# Minibinder substitutions against ribosomal protein uS5

The starting design was a minibinder of 82 residues, with two helices joined by an aspartate-rich loop. It lay against small ribosomal subunit protein uS5 from Candidatus Shikimatogenerans, possibly a single domain of that protein. All structures and binding effects described here came from computation rather than measurement.

Target sequence: MNTNYIEKLIKLNKVCKVTKGRRCFSFNVIVVRGNTKGLISYGLGKSKEILDAINKANFNCRKNLIKVLLYKGTIPYKLIGKYKKSIVKIFPARNGIGIIANKYIKLLFYCLGLNNVYCKSIGSRNCHNIIKATFNALKQIKSLKQISRERNITINNIINYDN

Starting binder sequence: SRKRKEALRKLLKEMKRDVRLSRKNIQMIIDNKEQNEKYADDDDDDDGDRASSDEAQKLIDKNKKELPEMIARYNRRLKKLQ

A model of the two together, with the target as the first chain:
Amino acid sequence: MNTNYIEKLIKLNKVCKVTKGRRCFSFNVIVVRGNTKGLISYGLGKSKEILDAINKANFNCRKNLIKVLLYKGTIPYKLIGKYKKSIVKIFPARNGIGIIANKYIKLLFYCLGLNNVYCKSIGSRNCHNIIKATFNALKQIKSLKQISRERNITINNIINYDN
Amino acid sequence: SRKRKEALRKLLKEMKRDVRLSRKNIQMIIDNKEQNEKYADDDDDDDGDRASSDEAQKLIDKNKKELPEMIARYNRRLKKLQ
């Protein structure tokens, strides 16, 4: 496993909770972590202290780690992911297009290692829901070896078929 | 003694880790603040609880100020083991 990870803070919320007639503030953070080579995760953290919340979020990234099979800095085919009322559509893009996505997804794709991708979010723009929908979409990428086994075709034919 | 030497090594390792993490986490807040300022009108946020740019800067300043204090506390603990 590559040890050169990048961590990015996606969202920082300061949340007020009233307990026993007093205001109590806490921080909710969302962090993404990736190695720019196909490993990506996200984590949530909550604490009264901001640095502790970030530490908790980074630790929780271990629970959501996935490996995404990338092809030449983009995804191999169109993907659609959904979580609650958020729908994320991810499209491959040619070299030079860059990452065209919502600011939260752009950071995620940077940490993942995508260089050229078009991504459209539909419905709820809640940050957590969008991130979860994106992960649900990315989990659907199957290896070329797995696709070949499922469809009784060679890996070279898969590459040629997809362009 | 052997126990004292191991306690010293363990404390020094803990200090180096905590300082490194604190600096990294402060930089993550800085980067997040810059990202939010760059795309201020870009997204429909899901709540009003997002820390403002001013609140983020106050967190940055507070934690940068507190980092030397944390180092000083570690240095005092290290001296007690020597």
């Amino acid at each position: 496993m590559n040890t050169n990870y990048i961590e990015k803070l996606i969202k920082l919320n300061k949340v007020c909770k009233v307990t026993k007639g007093r205001r109590c503030f806490s921080f909710n953070v969302i962090v993404v972590r990736g190695n720019t080579k196909g490993l990506i995760s996200y984590g949530l953290g909550k604490s009264k202290e901001i640095l502790d919340a970030i530490n908790k979020a980074n630790f929780n990234c271990r629970k959501n780690l996935i490996k995404v099979l990338l092809y030449k800095g983009t995804i191999p085919y169109k993907l659609i992911g959904k979580y609650k009322k958020s729908i994320v559509k991810i499209f491959p893009a040619r070299n030079g297009i860059g990452i065209i996505a919502n600011k939260y997804i752009k950071l995620l794709f940077y940490c993942l290692g995508l260089n050229n991708v078009y991504c459209k979010s539909i419905g709820s723009r809640n940050c957590h829901n969008i991130i979860k929908a994106t992960f649900n979409a990315l989990k659907q990428i199957k290896s070329l070896k797995q696709i070949s086994r499922e469809r009784n075709i060679t890996i070279n034919n898969i590459i040629n078929y997809d362009n | 003694s052997r126990k004292r030497k191991e306690a010293l090594r363990k404390l020094l390792k803990e200090m180096k880790r905590d300082v490194r993490l604190s600096r990294k986490n402060i930089q993550m807040i800085i980067d997040n603040k810059e990202q939010n300022e760059k795309y201020a009108d870009d997204d429909d946020d899901d709540d009003g609880d997002r820390a403002s740019s001013d609140e983020a800067q106050k967190l940055i300043d507070k934690n940068k100020k507190e980092l030397p204090e944390m180092i000083a506390r570690y240095n005092r603990r290290l001296k007690k083991l020597q």

Binder helix 1 crossed a target strand and helix around Leu9 and Ile54, and helix 2 reached target Phe27, Ile50 and Leu51. The loop made backbone hydrogen bonds to target Leu12 and Lys14, near the basic target residues Lys11, Lys103 and Arg125. Each variant was built on the best design so far, called the reference, and compared with it.

## L59A

L59A was predicted to be deleterious. In helix 2, binder Leu59 had rested against target Phe27 and Ile50, whereas alanine only grazed Ile50. The methyl group was probably too short to cover this hydrophobic patch, and leucine was retained.

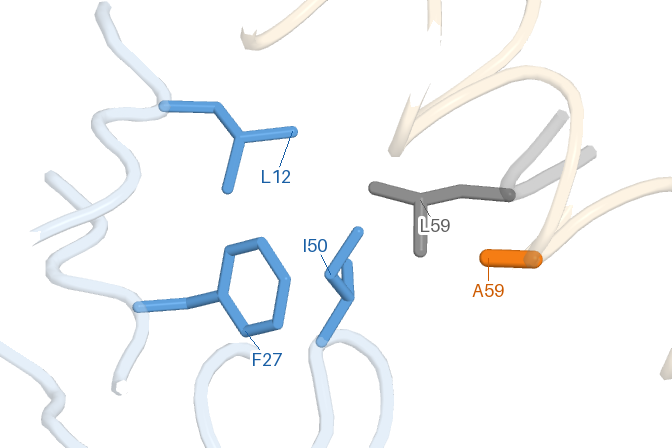
L59A beside target Leu12, Phe27 and Ile50, with the old side chain gray, the new one orange and target residues blue. The close-ups each come from a single predicted structure, whose polar contacts are dashed; only those that persist from model to model count as bonds in the text.

## D43N

The loop substitution D43N was predicted to be neutral. Binder Asp43 had only brushed target Lys103 and Tyr104. Asparagine lay against target Arg125, but binder Asp44 lost its own contact there, suggesting an even exchange. The reference stayed the same.

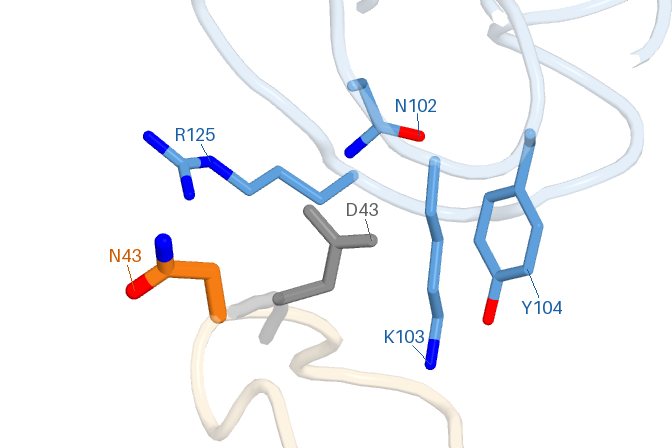
D43N with target Asn102, Lys103, Tyr104 and Arg125.

## Q35G, D45S and R50D

Together, Q35G, D45S and R50D were predicted to be deleterious and were dropped. In the binder loop, Ser45 moved against target Tyr104, and Asp50 traded a likely repulsion from target Lys103 for a salt bridge to target Lys11, while binder Asp46 lost that bridge. Gly35 gave up the helix 1 contact with target Leu107 and may have loosened the helix, though no substitution could be blamed individually.

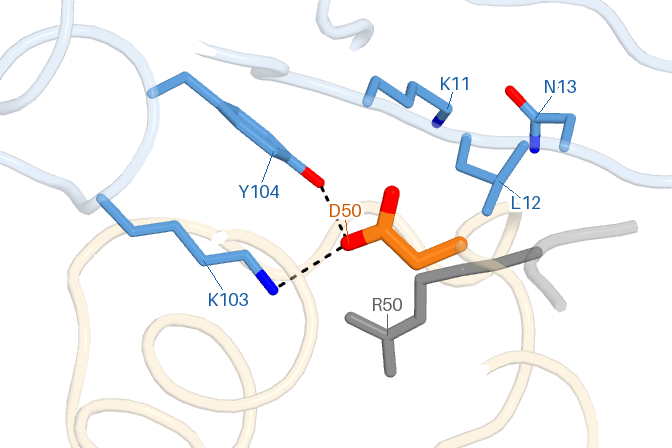
R50D with target Lys11, Leu12, Asn13, Lys103 and Tyr104.

## M28I, I29L and D43M

A strongly deleterious effect was predicted for M28I, I29L and D43M, and the variant was discarded. It could not be placed reliably on the target, so its contacts were unknown. In the reference, binder Met28 fitted among target Glu7, Lys8, Leu9, Val31 and Ile54, with binder Ile29 against target Ile50 and Ile54. Altered branching may have spoiled this fit despite preserving hydrophobicity, although the loop's Met43 could also have contributed.

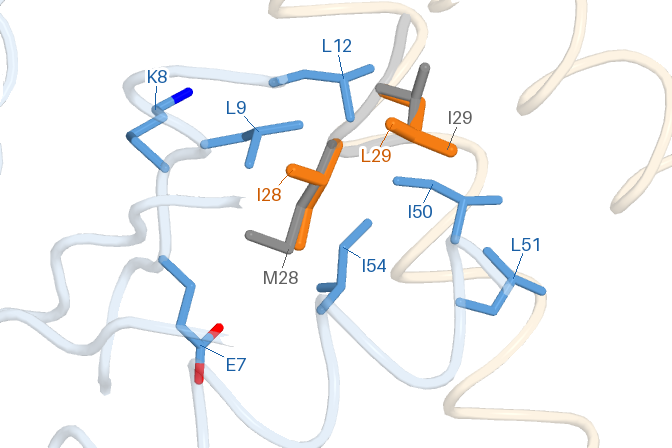
M28I and I29L laid onto the earlier design's pose, with target Glu7, Lys8, Leu9, Leu12, Ile50, Leu51 and Ile54.

## Q35M

Q35M was predicted to be beneficial, and this variant became the reference. Binder Met35 kept glutamine's contact with target Leu107 and also reached target Lys103, to which binder Asn36 now hydrogen-bonded. A flexible, nonpolar side chain plausibly suited the leucine and the aliphatic stem of the lysine better than an amide did.

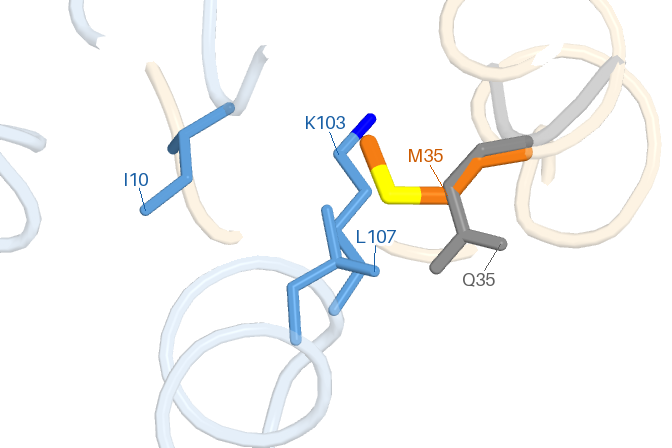
Q35M with target Ile10, Lys103 and Leu107.

## M28A, D43P and D49N

The combination of M28A, D43P and D49N was predicted to be strongly deleterious and was set aside. Binder Ala28 kept just a faint contact with target Leu9, Pro43 made no steady contact, and Asn49 lacked the backbone hydrogen bond that Asp49 had made to target Lys14. The binder also shifted as a whole, perhaps because helix 1 and the loop were disturbed at once.

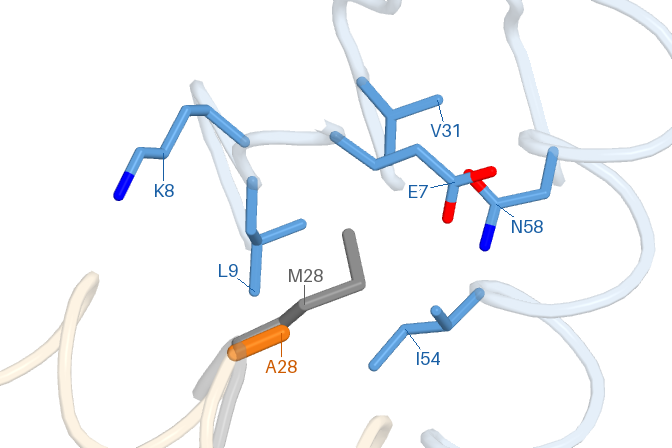
M28A with target Glu7, Lys8, Leu9, Val31, Ile54 and Asn58.

## K24R, D49N and R50E

K24R, D49N and R50E were jointly predicted to be beneficial, and all were carried forward. In helix 1, binder Arg24 exchanged lysine's salt bridge to target Glu7 for contacts with target Asn55 and Asn58. Binder Asn49 kept the backbone bond to target Lys14 this time, so asparagine itself did not preclude it.

Binder Glu50 formed a salt bridge to target Lys103 and a hydrogen bond to target Tyr104. Replacing repulsion with attraction was a plausible source of the gain, but it was not isolated, and the earlier variant carrying Asp50 had fared worse.

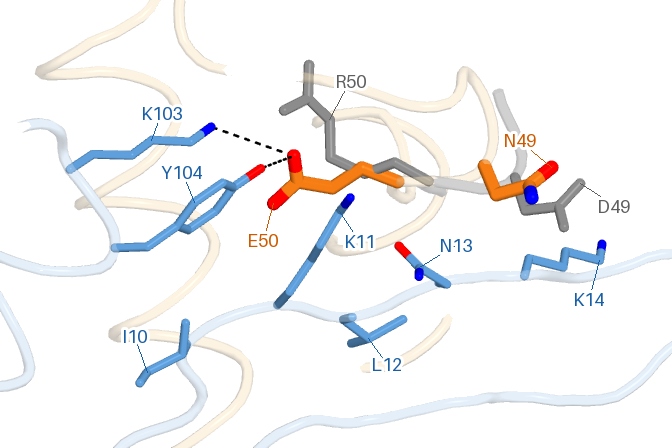
R50E and D49N with target Ile10, Lys11, Leu12, Asn13, Lys14, Lys103 and Tyr104.

## K3E, M28A and K38A

For K3E, M28A and K38A, all in helix 1, the predicted effect was deleterious, leaving the reference in place. Binder positions 3 and 38 had no steady target contact before or after. Ala28 again vacated the hydrophobic site around target Leu9, Val31 and Ile54, making it the likeliest cause, although the charge changes could have mattered.

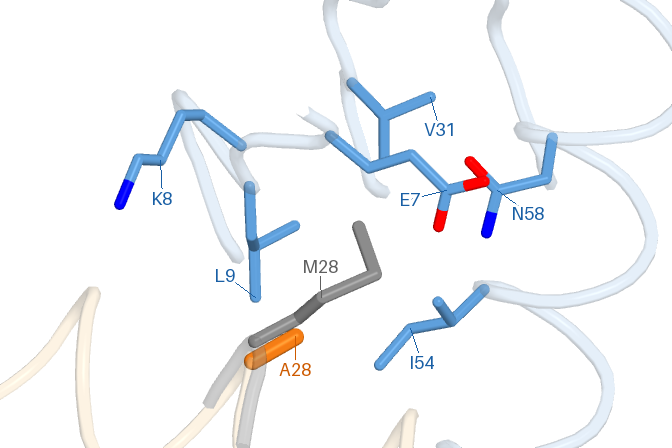
M28A with target Glu7, Lys8, Leu9, Val31, Ile54 and Asn58.

## N25G, M28A and D44P

Combining N25G, M28A and D44P was predicted to be neutral, and the variant was not adopted. Binder Gly25 lost hydrogen bonds to target Asn55 and the Leu51 backbone, Ala28 lost most of methionine's packing, and Pro44 left target Asn102, Lys103 and Tyr104. Modest gains, including binder Leu21 against target Asn55, did not clearly explain why these losses were tolerated.

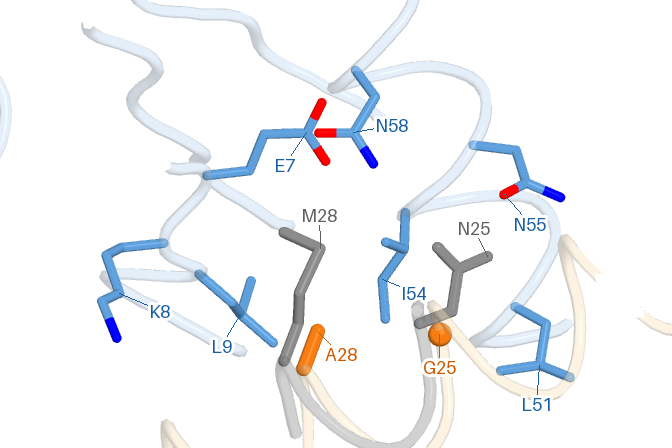
M28A and N25G with target Glu7, Lys8, Leu9, Leu51, Ile54, Asn55 and Asn58.

## Y39F, D44W and D47N

Y39F with D44W and D47N was predicted to be strongly deleterious, so none was kept. In helix 1, binder Phe39 lost tyrosine's contact with target Lys106. In the loop, Trp44 reached target Arg125 and Ile130 but gave up the hydrogen bond to the target Lys103 backbone, and Asn47 lost the salt bridge to target Lys11. Adding bulk while removing negative charge may have suited this basic surface poorly.

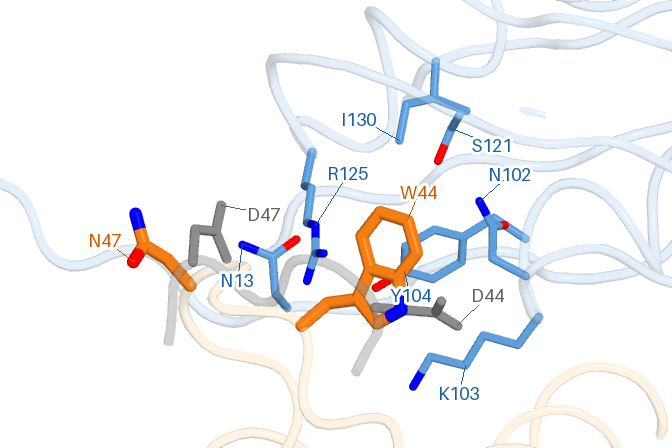
D44W and D47N with target Asn13, Asn102, Lys103, Tyr104, Ser121, Arg125 and Ile130.

## N25G

On its own, N25G was predicted to be beneficial and entered the reference. Glycine gave up asparagine's hydrogen bonds and barely met target Leu51 and Ile54, while binder Met28 gained contact with target Asn58. The contacts explained little, though removing the side chain may have let helix 1 settle more comfortably. The result also suggested that M28A, D44P or both had cancelled this benefit in the preceding variant with Gly25.

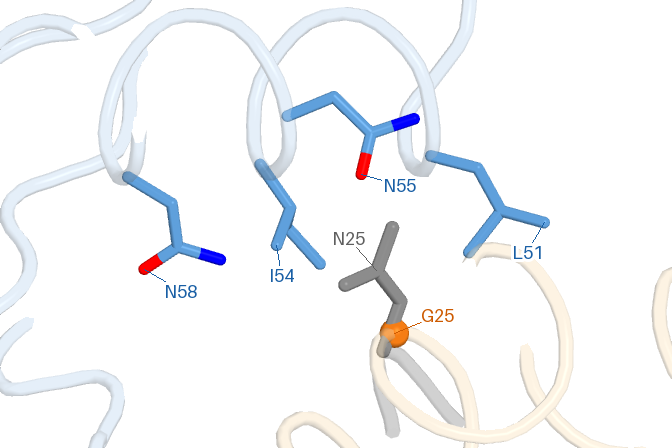
N25G with target Leu51, Ile54, Asn55 and Asn58.

## R24N, N32R and D47W

The prediction for R24N, N32R and D47W was strongly deleterious, and the reference stood. Binder Asn24 kept only a hydrogen bond to target Glu7, where Arg24 had made a salt bridge and reached target Asn55 and Asn58. Binder Arg32 lost asparagine's hydrogen bond to the target Leu9 backbone. Binder Trp47 spread across target Lys11, Tyr104, Asn126 and Cys127 at the cost of the Lys11 salt bridge. The added packing apparently could not replace the polar interactions.

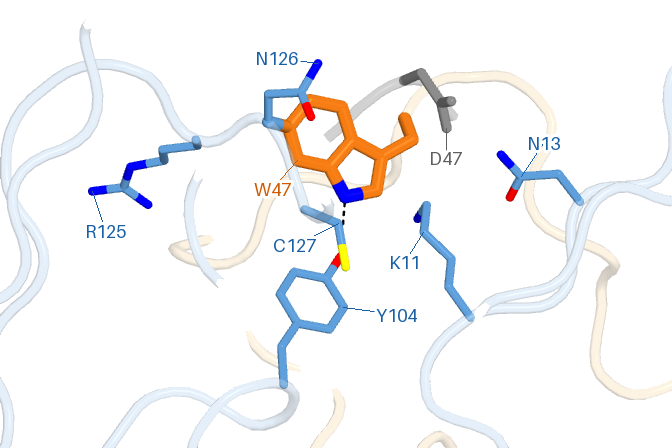
D47W with target Lys11, Asn13, Tyr104, Arg125, Asn126 and Cys127.

## K62I

K62I, in helix 2, was predicted to be neutral and was not retained. Binder Lys62 had only skimmed target Glu49, and isoleucine made no steady contact, consistent with a position at the edge of the interface.

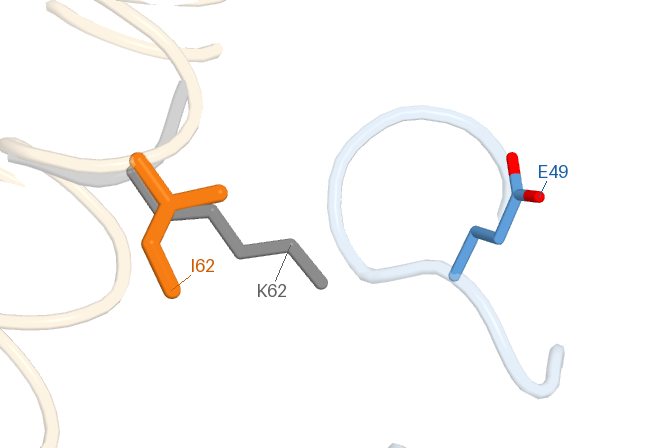
K62I with target Glu49.

## I26L, D44N and N49L

A neutral effect was predicted for I26L, D44N and N49L, which were left out. In helix 1, binder Leu26 was as marginal to target Leu51 as isoleucine had been, and in the loop Asn44 stayed against target Lys103 and Tyr104. Binder Leu49 preserved the main-chain bond to target Lys14, suggesting that the backbone mattered more than the side chain there.

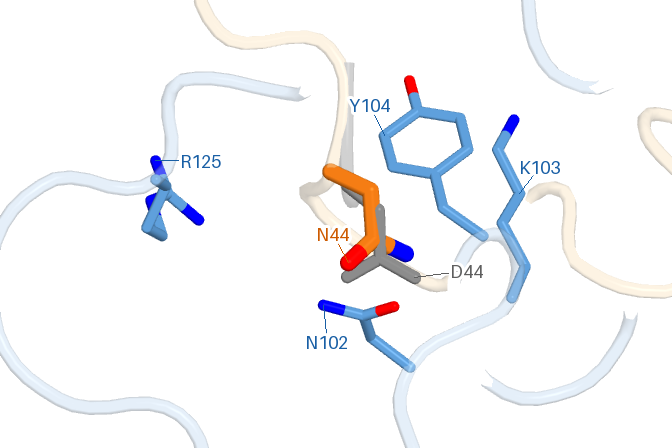
D44N with target Asn102, Lys103, Tyr104 and Arg125.

## D46E

Lengthening a loop acid with D46E was predicted to be neutral, and aspartate stayed. Binder Asp46 had formed a salt bridge to target Lys11 and a hydrogen bond to the target Cys127 backbone. Glutamate instead hydrogen-bonded to target Ser124 and the backbone of Arg125 and Asn126, apparently an equivalent arrangement.

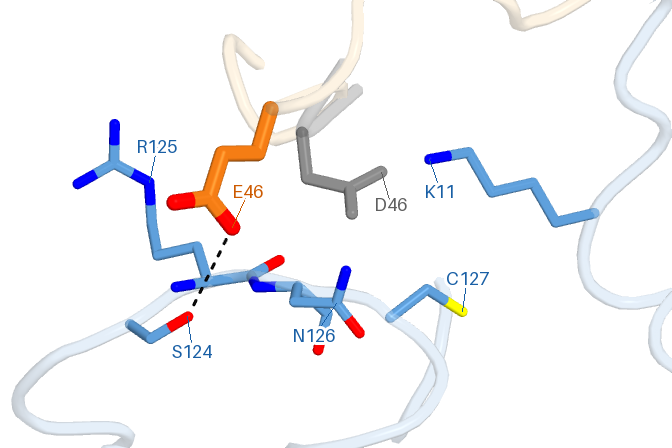
D46E with target Lys11, Ser124, Arg125, Asn126 and Cys127.

## D43S

D43S was predicted to be neutral and was not carried forward. Binder Ser43 hydrogen-bonded to target Arg125, as Asp43 had through a backbone contact, while binder Asp44 lost its hold on target Asn102 and Lys103. As with D43N, this position did not appear to need a charge.

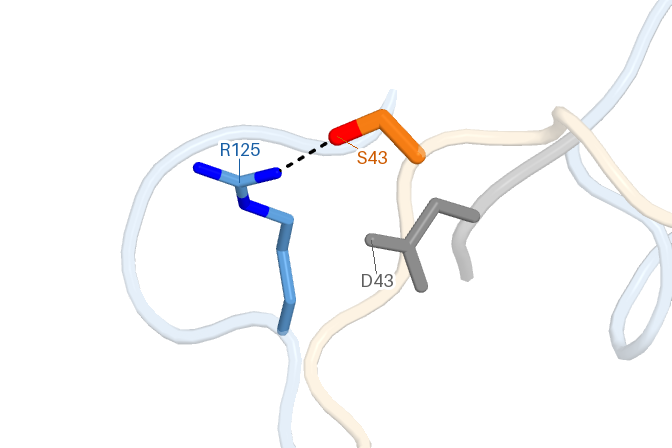
D43S with target Arg125.

## The best design and what the target favored

The best design carried K24R, N25G, Q35M, D49N and R50E. It was predicted to be far better than the start, with a confidently modelled interface.

Final binder sequence: SRKRKEALRKLLKEMKRDVRLSRRGIQMIIDNKEMNEKYADDDDDDDGNEASSDEAQKLIDKNKKELPEMIARYNRRLKKLQ

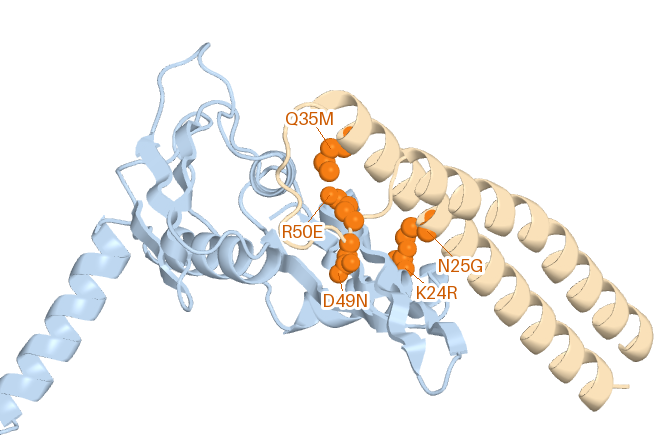
The whole final complex, with the target pale blue, the binder pale orange and side chains that differ from the start as orange spheres.

On the binder helices, the predictions favored hydrophobic side chains of suitable reach and shape: Met28 and Ile29 around target Leu9, Ile50 and Ile54, Leu59 against target Phe27, and Met35 against target Leu107. Glycine was preferred to asparagine at binder position 25. The long, basic Arg24 and the backbone-binding Asn32 completed helix 1, though neither was tested alone.

In the binder loop, the predictions favored backbone pairing from positions 49 and 51 to target Lys14 and Leu12, with acidic side chains facing the target's lysines, notably Asp47 toward Lys11 and Glu50 toward Lys103. Binder positions 43, 46, 49 and 62 allowed some variation. The change most clearly to avoid was shortening Leu59. Evidence from combined substitutions also argued against shrinking Met28, reshaping positions 28 and 29, or replacing the aspartates at 44 and 47 with tryptophan.